Client: The site on this Paenibacillus polymyxa carbohydrate binding domain-containing protein mixes greasy side chains, which favor burial, with arginines, which favor water or a polar partner. How can a nanobody suit both?

Target: MDCKRQHVTGQIFITRTTPHSGNQAVRISANPGHSVSLRQTISNLRRGRRYRVTFWVRNLISPFGGRLQISLGEQTYTIQLNSLPSSQYERVSRTFSISGNSGTVSRDLVFRVTAPDTFATILLDDVSISRLR

Starting binder: EVQLQASGGGLVQAGGSLRLSCAASGSIDDNYIMAWYRQSPGKERELVAKSFRGYTYYADSVKGRFTISNDAAKNTVDLQMNSLKPEDTAVYYCNAFILSDSGGWADDYEVWGQGTQVTVSS

Backbone model:
Amino acid sequence: MDCKRQHVTGQIFITRTTPHSGNQAVRISANPGHSVSLRQTISNLRRGRRYRVTFWVRNLISPFGGRLQISLGEQTYTIQLNSLPSSQYERVSRTFSISGNSGTVSRDLVFRVTAPDTFATILLDDVSISRLR
Amino acid sequence: EVQLQASGGGLVQAGGSLRLSCAASGSIDDNYIMAWYRQSPGKERELVAKSFRGYTYYADSVKGRFTISNDAAKNTVDLQMNSLKPEDTAVYYCNAFILSDSGGWADDYEVWGQGTQVTVSS
Repeated sequence: MDCKRQHVTGQIFITRTTPHSGNQAVRISANPGHSVSLRQTISNLRRGRRYRVTFWVRNLISPFGGRLQISLGEQTYTIQLNSLPSSQYERVSRTFSISGNSGTVSRDLVFRVTAPDTFATILLDDVSISRLR
Repeated sequence: EVQLQASGGGLVQAGGSLRLSCAASGSIDDNYIMAWYRQSPGKERELVAKSFRGYTYYADSVKGRFTISNDAAKNTVDLQMNSLKPEDTAVYYCNAFILSDSGGWADDYEVWGQGTQVTVSS
């Protein structure tokens, strides 16, 4: 996954000055009418189990619109960016099921920012994944 | 780092107008996400208006009455407040979130100005 790249569609940068915790966060910006994705492969996911993905997100240009989609494998959740407060990070959790009976698999965890007819710019930090029982 | 100085507050009759200015120590450009917030006693700070790259936002309570704009000659971001109501009484704060991405890293930072009191009498 390229955490720092330039596209006609937008930009992804690592930032050192506005993390929720630790030293770094990721700024994801999408130009008007475009989408930008941050992708990370998660290995050793157990088939037949559920996983909780938790992250902290801040909409830097709230209440301007756009959406954030979080995918793990084939499941996708959508958050409207104008529902996020601009002044602080918000903790978000979503549960994903890994299909199958036994064994392990790798799946991509994807954060996709889609801009409307304006810009979309978020900070993302403290991404974690844990298995539910 | 950039410093912000808010000014222009005061006492005004209901229905009147007032112009707040937020002066920046560095040149305001399209990497500045500029905002005005306000806080009344006993309440949480609330967003009043925001400006970024030519796009503006206004809280519903001020829409149509307040205008956020850049004044390039003074290097300020101003809040023109018309048709003022007693409910607009608050300390007003300017804020900037400054995008900085030189050297291949984003060194973004947020800065707050000192508050300026606006009091609207009946």

Consultant: Every structure and binding effect here is computed, not measured. Numbering is sequential along each chain, not by an antibody scheme. Edited residues are the binder's, and their contacts are the target's. Each candidate is compared with the parent, the best design so far.

Client: Could leucine in place of Phe52, serine in place of Thr56 and asparagine in place of Tyr109 boost binding? Phe52 lies against Ile61 and Phe119; the others graze Phe64 and Thr17, respectively.

Consultant: No, predicted binding stays level, so the parent stands. The contacts persist, suggesting leucine can cover this greasy patch.

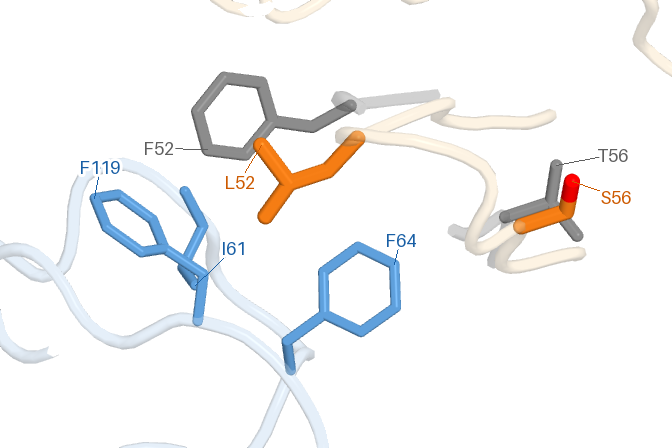
Leucine in place of Phe52 and serine in place of Thr56 (old gray, new orange), with target Ile61, Phe64 and Phe119 (blue). Only one of the repeated predictions is pictured each time, with dashes for its possible hydrogen bonds; the text follows the consensus of the predictions, so the two can differ.

Client: With phenylalanine in place of Tyr57, which rests on Pro63 and Phe64, is the binder a weaker or stronger partner?

Consultant: Neither, by prediction. Both contacts remain, so the hydroxyl seems dispensable.

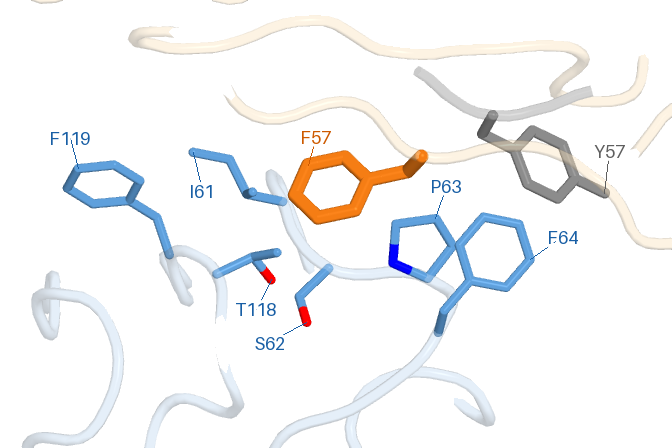
Phenylalanine in place of Tyr57, with target Pro63 and Phe64.

Client: Imagine threonine in place of Phe52, phenylalanine in place of Tyr55 and alanine in place of Leu99. Tyr55 touches Phe64, Thr118 and, like Phe52, Phe119; Leu99 meets Arg27. How would affinity compare?

Consultant: Predicted affinity is lower, with no reliable bound arrangement. Smaller side chains at 52 and 99 may sacrifice packing, but no edit can be singled out.

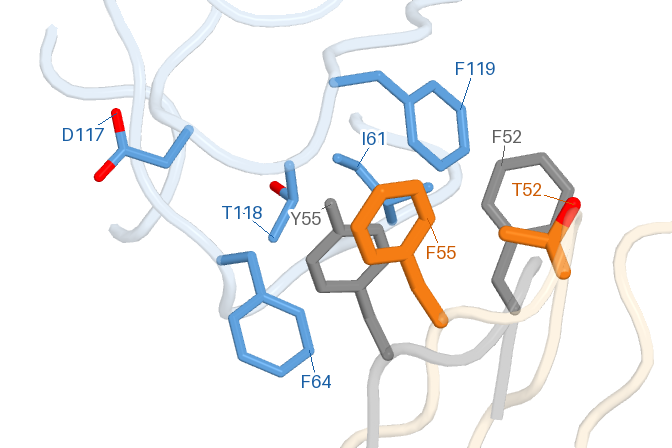
Phenylalanine in place of Tyr55 and threonine in place of Phe52, with target Ile61, Phe64 and Phe119.

Client: How does histidine in place of Phe97, a CDR3 residue against Thr18 and Leu60, alter recognition?

Consultant: Modelled recognition is unchanged. Histidine keeps only Leu60, which may suffice, and binder Lys50 loses its hydrogen bond to Ser86.

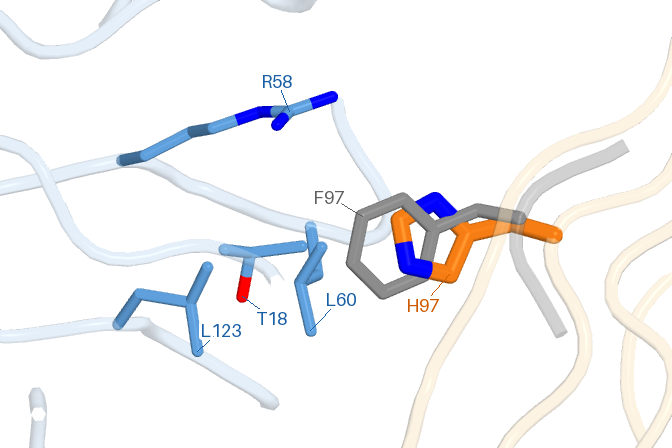
Histidine in place of Phe97, with target Thr18 and Leu60.

Client: Would you estimate that arginine in place of Tyr57, over Pro63 and Phe64, strengthens, weakens or preserves binding?

Consultant: Preserves it, by this prediction. Arginine touches both, its long stem perhaps standing in for the ring.

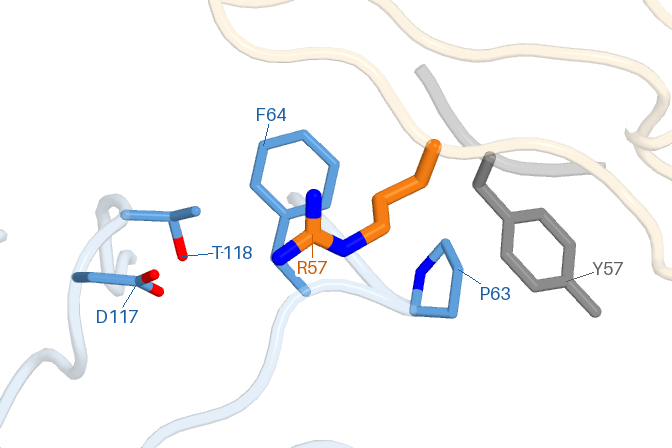
Arginine in place of Tyr57, with target Pro63 and Phe64.

Client: Say whether binding rises with phenylalanine in place of Asp101, threonine in place of Asp107 and glutamine in place of Glu110. Asp101 touches Phe13; the others form salt bridges with Arg16 and Arg58, respectively.

Consultant: It doesn't; computed binding falls, and the binder's placement is uncertain. Removing these acids together may weaken attraction to the target's arginines.

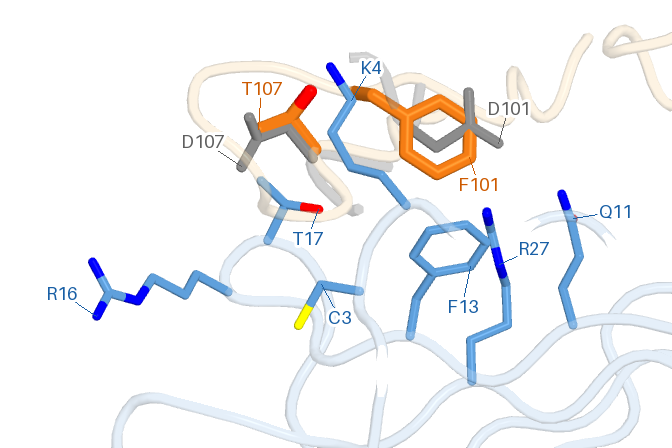
Phenylalanine in place of Asp101 and threonine in place of Asp107, with target Phe13 and Arg16.

Client: Could leucine in place of Asp107, the partner of Arg16, boost binding?

Consultant: No, it is expected to reduce binding, and no dependable structure emerges. A greasy side chain may suit this polar spot poorly.

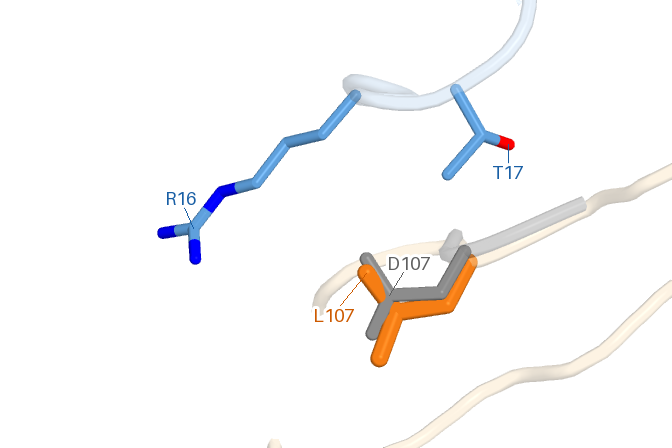
Leucine in place of Asp107, with target Arg16 and Thr17.

Client: Does aspartate in place of Gly104, which just brushes Phe13, make a weaker or stronger partner?

Consultant: Apparently neither, as modelled. Aspartate forms a salt bridge with Lys4, while binder Lys50 trades its Ser86 hydrogen bond for one to Leu60's backbone. The cost of shedding water may offset the new bridge.

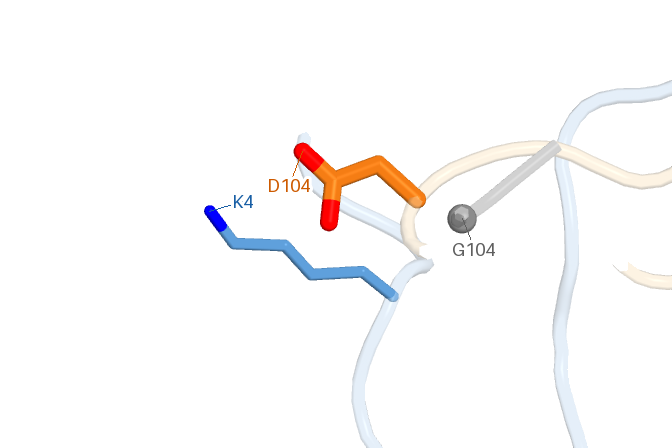
Aspartate in place of Gly104, with target Lys4.

Client: Imagine only arginine in place of Asp107, opposite Arg16. How would affinity compare?

Consultant: Predicted affinity is comparable. The salt bridge disappears and arginine merely skims Thr17. Given leucine's result, polarity may matter more here than negative charge.

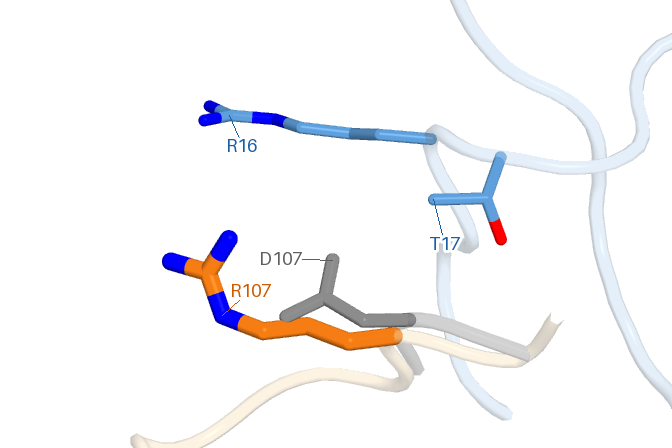
Arginine in place of Asp107, with target Arg16 and Thr17.

Client: How does alanine in place of Asp108 alter recognition? The aspartate lies against Arg27 in a salt bridge, and its backbone hydrogen-bonds to Thr17.

Consultant: Predicted recognition worsens, leaving the contacts uncertain. Alanine retains the backbone groups, so the missing carboxylate is the likely cause.

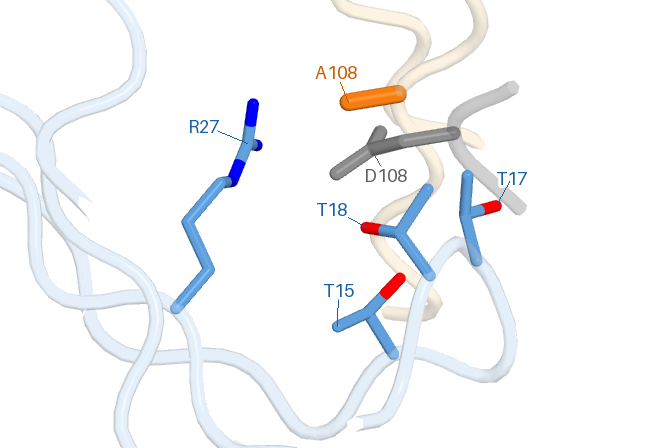
Alanine in place of Asp108, with target Thr17 and Arg27.

Client: What is your estimate for phenylalanine in place of Asp101 alone, beside Phe13?

Consultant: It preserves computed binding and still touches Phe13. That shifts suspicion for the earlier combined loss toward the edits at 107 and 110.

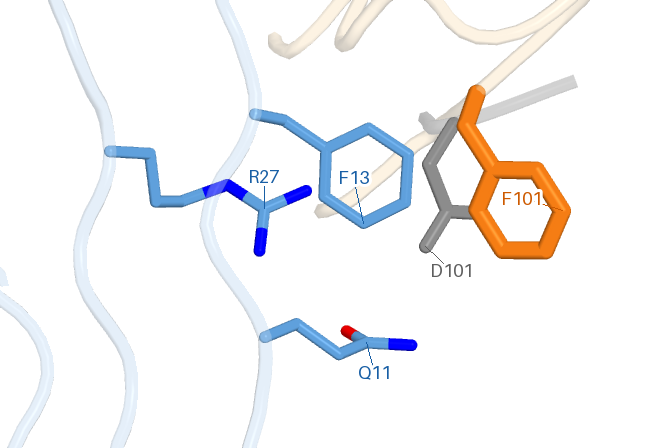
Phenylalanine in place of Asp101, with target Gln11, Phe13 and Arg27.

Client: Say whether leucine in place of Phe52, phenylalanine in place of Tyr57 and leucine in place of Asp108 raise binding. The rings cover the patch around Ile61 and Phe64; Asp108 pairs with Arg27.

Consultant: They don't; predicted binding drops sharply, with no trustworthy complex. The first two edits are tolerated in other candidates, so losing Asp108 is the likeliest cause, though not isolated here.

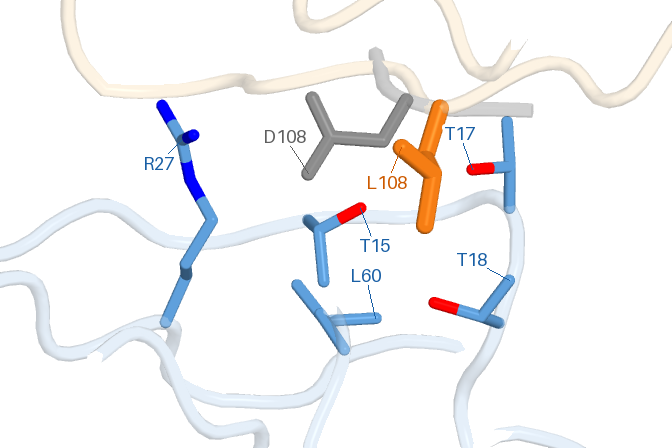
Leucine in place of Asp108, with target Thr17, Arg27 and Leu60.

Client: Could asparagine in place of Tyr55, tyrosine in place of Phe97 and leucine in place of Gly104 boost binding? Tyr55 meets Phe64, Thr118 and Phe119; Phe97 meets Thr18 and Leu60; Gly104 grazes Phe13.

Consultant: Yes, predicted binding improves, and this candidate replaces the starting design as parent. Asn55 gives up only Phe119, Tyr97 adds a hydrogen bond to Thr18, and Leu104 bonds backbone to backbone with Ile14. Either bond may help, but the credit cannot be divided.

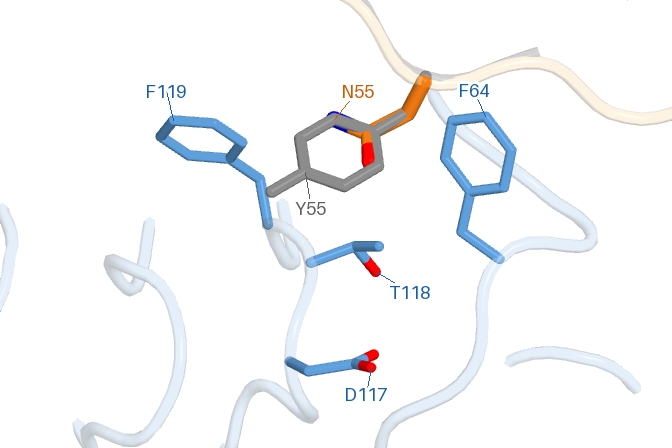
Asparagine in place of Tyr55, with target Phe64, Thr118 and Phe119.

Client: In this parent, Asp101 touches Phe13 and forms a salt bridge with Arg27. Does glutamate in place of Asp101 make a weaker or stronger partner?

Consultant: Stronger, by prediction, and the edit carries forward. Glutamate keeps both contacts and also lies along Arg27, probably through its longer reach. Binder Lys50 stops packing against Ile61, and binder Asp108 against Arg27.

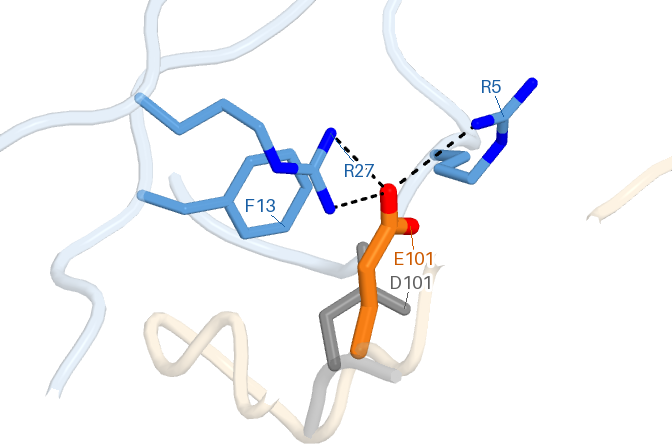
Glutamate in place of Asp101, with target Phe13 and Arg27.

Client: Imagine tyrosine in place of Phe52, against Ile61 and Phe119. How would affinity compare?

Consultant: Modelled affinity is roughly unchanged, so the parent stays. Both contacts hold, while binder Lys50 regains Ile61 and binder Trp105 regains Gln24. The hydroxyl seems to add little.

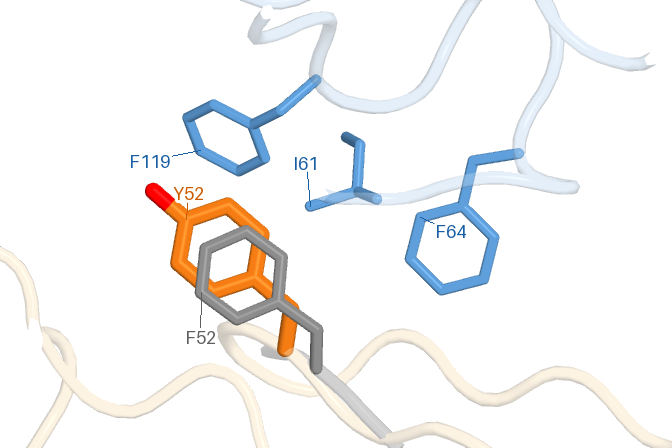
Tyrosine in place of Phe52, with target Ile61, Phe64 and Phe119.

Client: How does tryptophan in place of Tyr97 alter recognition? The tyrosine touches Thr18, Arg58 and Leu60, hydrogen-bonding to Thr18.

Consultant: Predicted recognition improves greatly, making this the parent. Tryptophan rests on Thr18 and Leu60 without the hydrogen bond; its broader ring may cover them better. Elsewhere, binder Phe52 gains Phe64, binder Asp107 presses against Arg16 and bonds to its backbone, and binder Glu110 loses its bridge to Arg58.

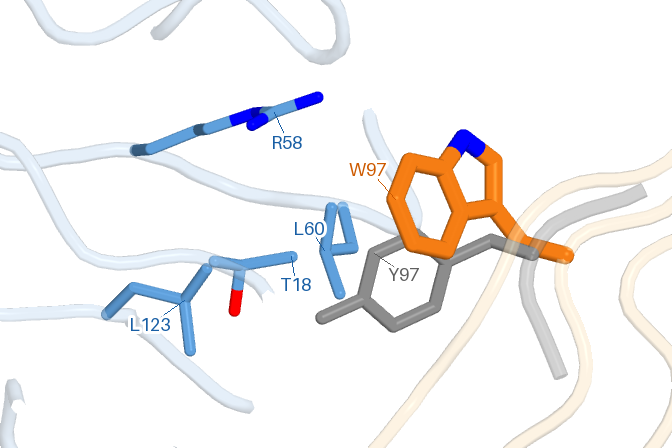
Tryptophan in place of Tyr97, with target Thr18, Arg58 and Leu60.

Client: Would you estimate that tyrosine in place of Trp105, against Ile14 and Arg16, strengthens, weakens or preserves binding?

Consultant: Preserves it, as computed, so Trp105 stays. Tyrosine keeps both contacts, suggesting a smaller ring suffices.

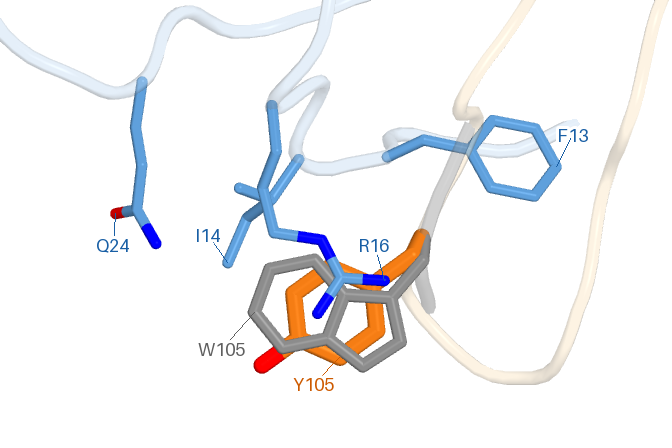
Tyrosine in place of Trp105, with target Ile14 and Arg16.

Client: Which design is best overall?

Consultant: The one carrying Asn55, Trp97, Glu101 and Leu104. It is predicted to bind far better than the start, with a confidently modelled interface.

Final binder: EVQLQASGGGLVQAGGSLRLSCAASGSIDDNYIMAWYRQSPGKERELVAKSFRGNTYYADSVKGRFTISNDAAKNTVDLQMNSLKPEDTAVYYCNAWILSESGLWADDYEVWGQGTQVTVSS

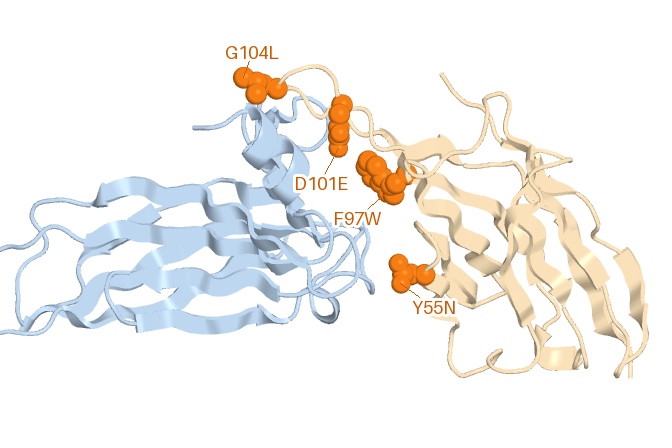
The final complex, with the target pale blue, the binder pale orange and side chains that differ from the start as orange spheres.

Client: What does this target want from a binder?

Consultant: In CDR3, the predictions favor tryptophan at 97 over target Thr18 and Leu60, with glutamate at 101 and aspartate at 108 pairing with target Arg27. Binder residues 104 to 108 supply backbone hydrogen bonds to target Ile14, Thr15 and Thr17, with an aromatic at 105 and either aspartate or arginine at 107.

In CDR2, they favor sizeable side chains with hydrophobic surface at 52 and 57, covering target Ile61, Pro63, Phe64 and Phe119, though exact identity matters less. They argue against removing the acid at 108, putting leucine at 107, stripping several CDR3 acids at once and, more tentatively, shrinking 52 and 99 together.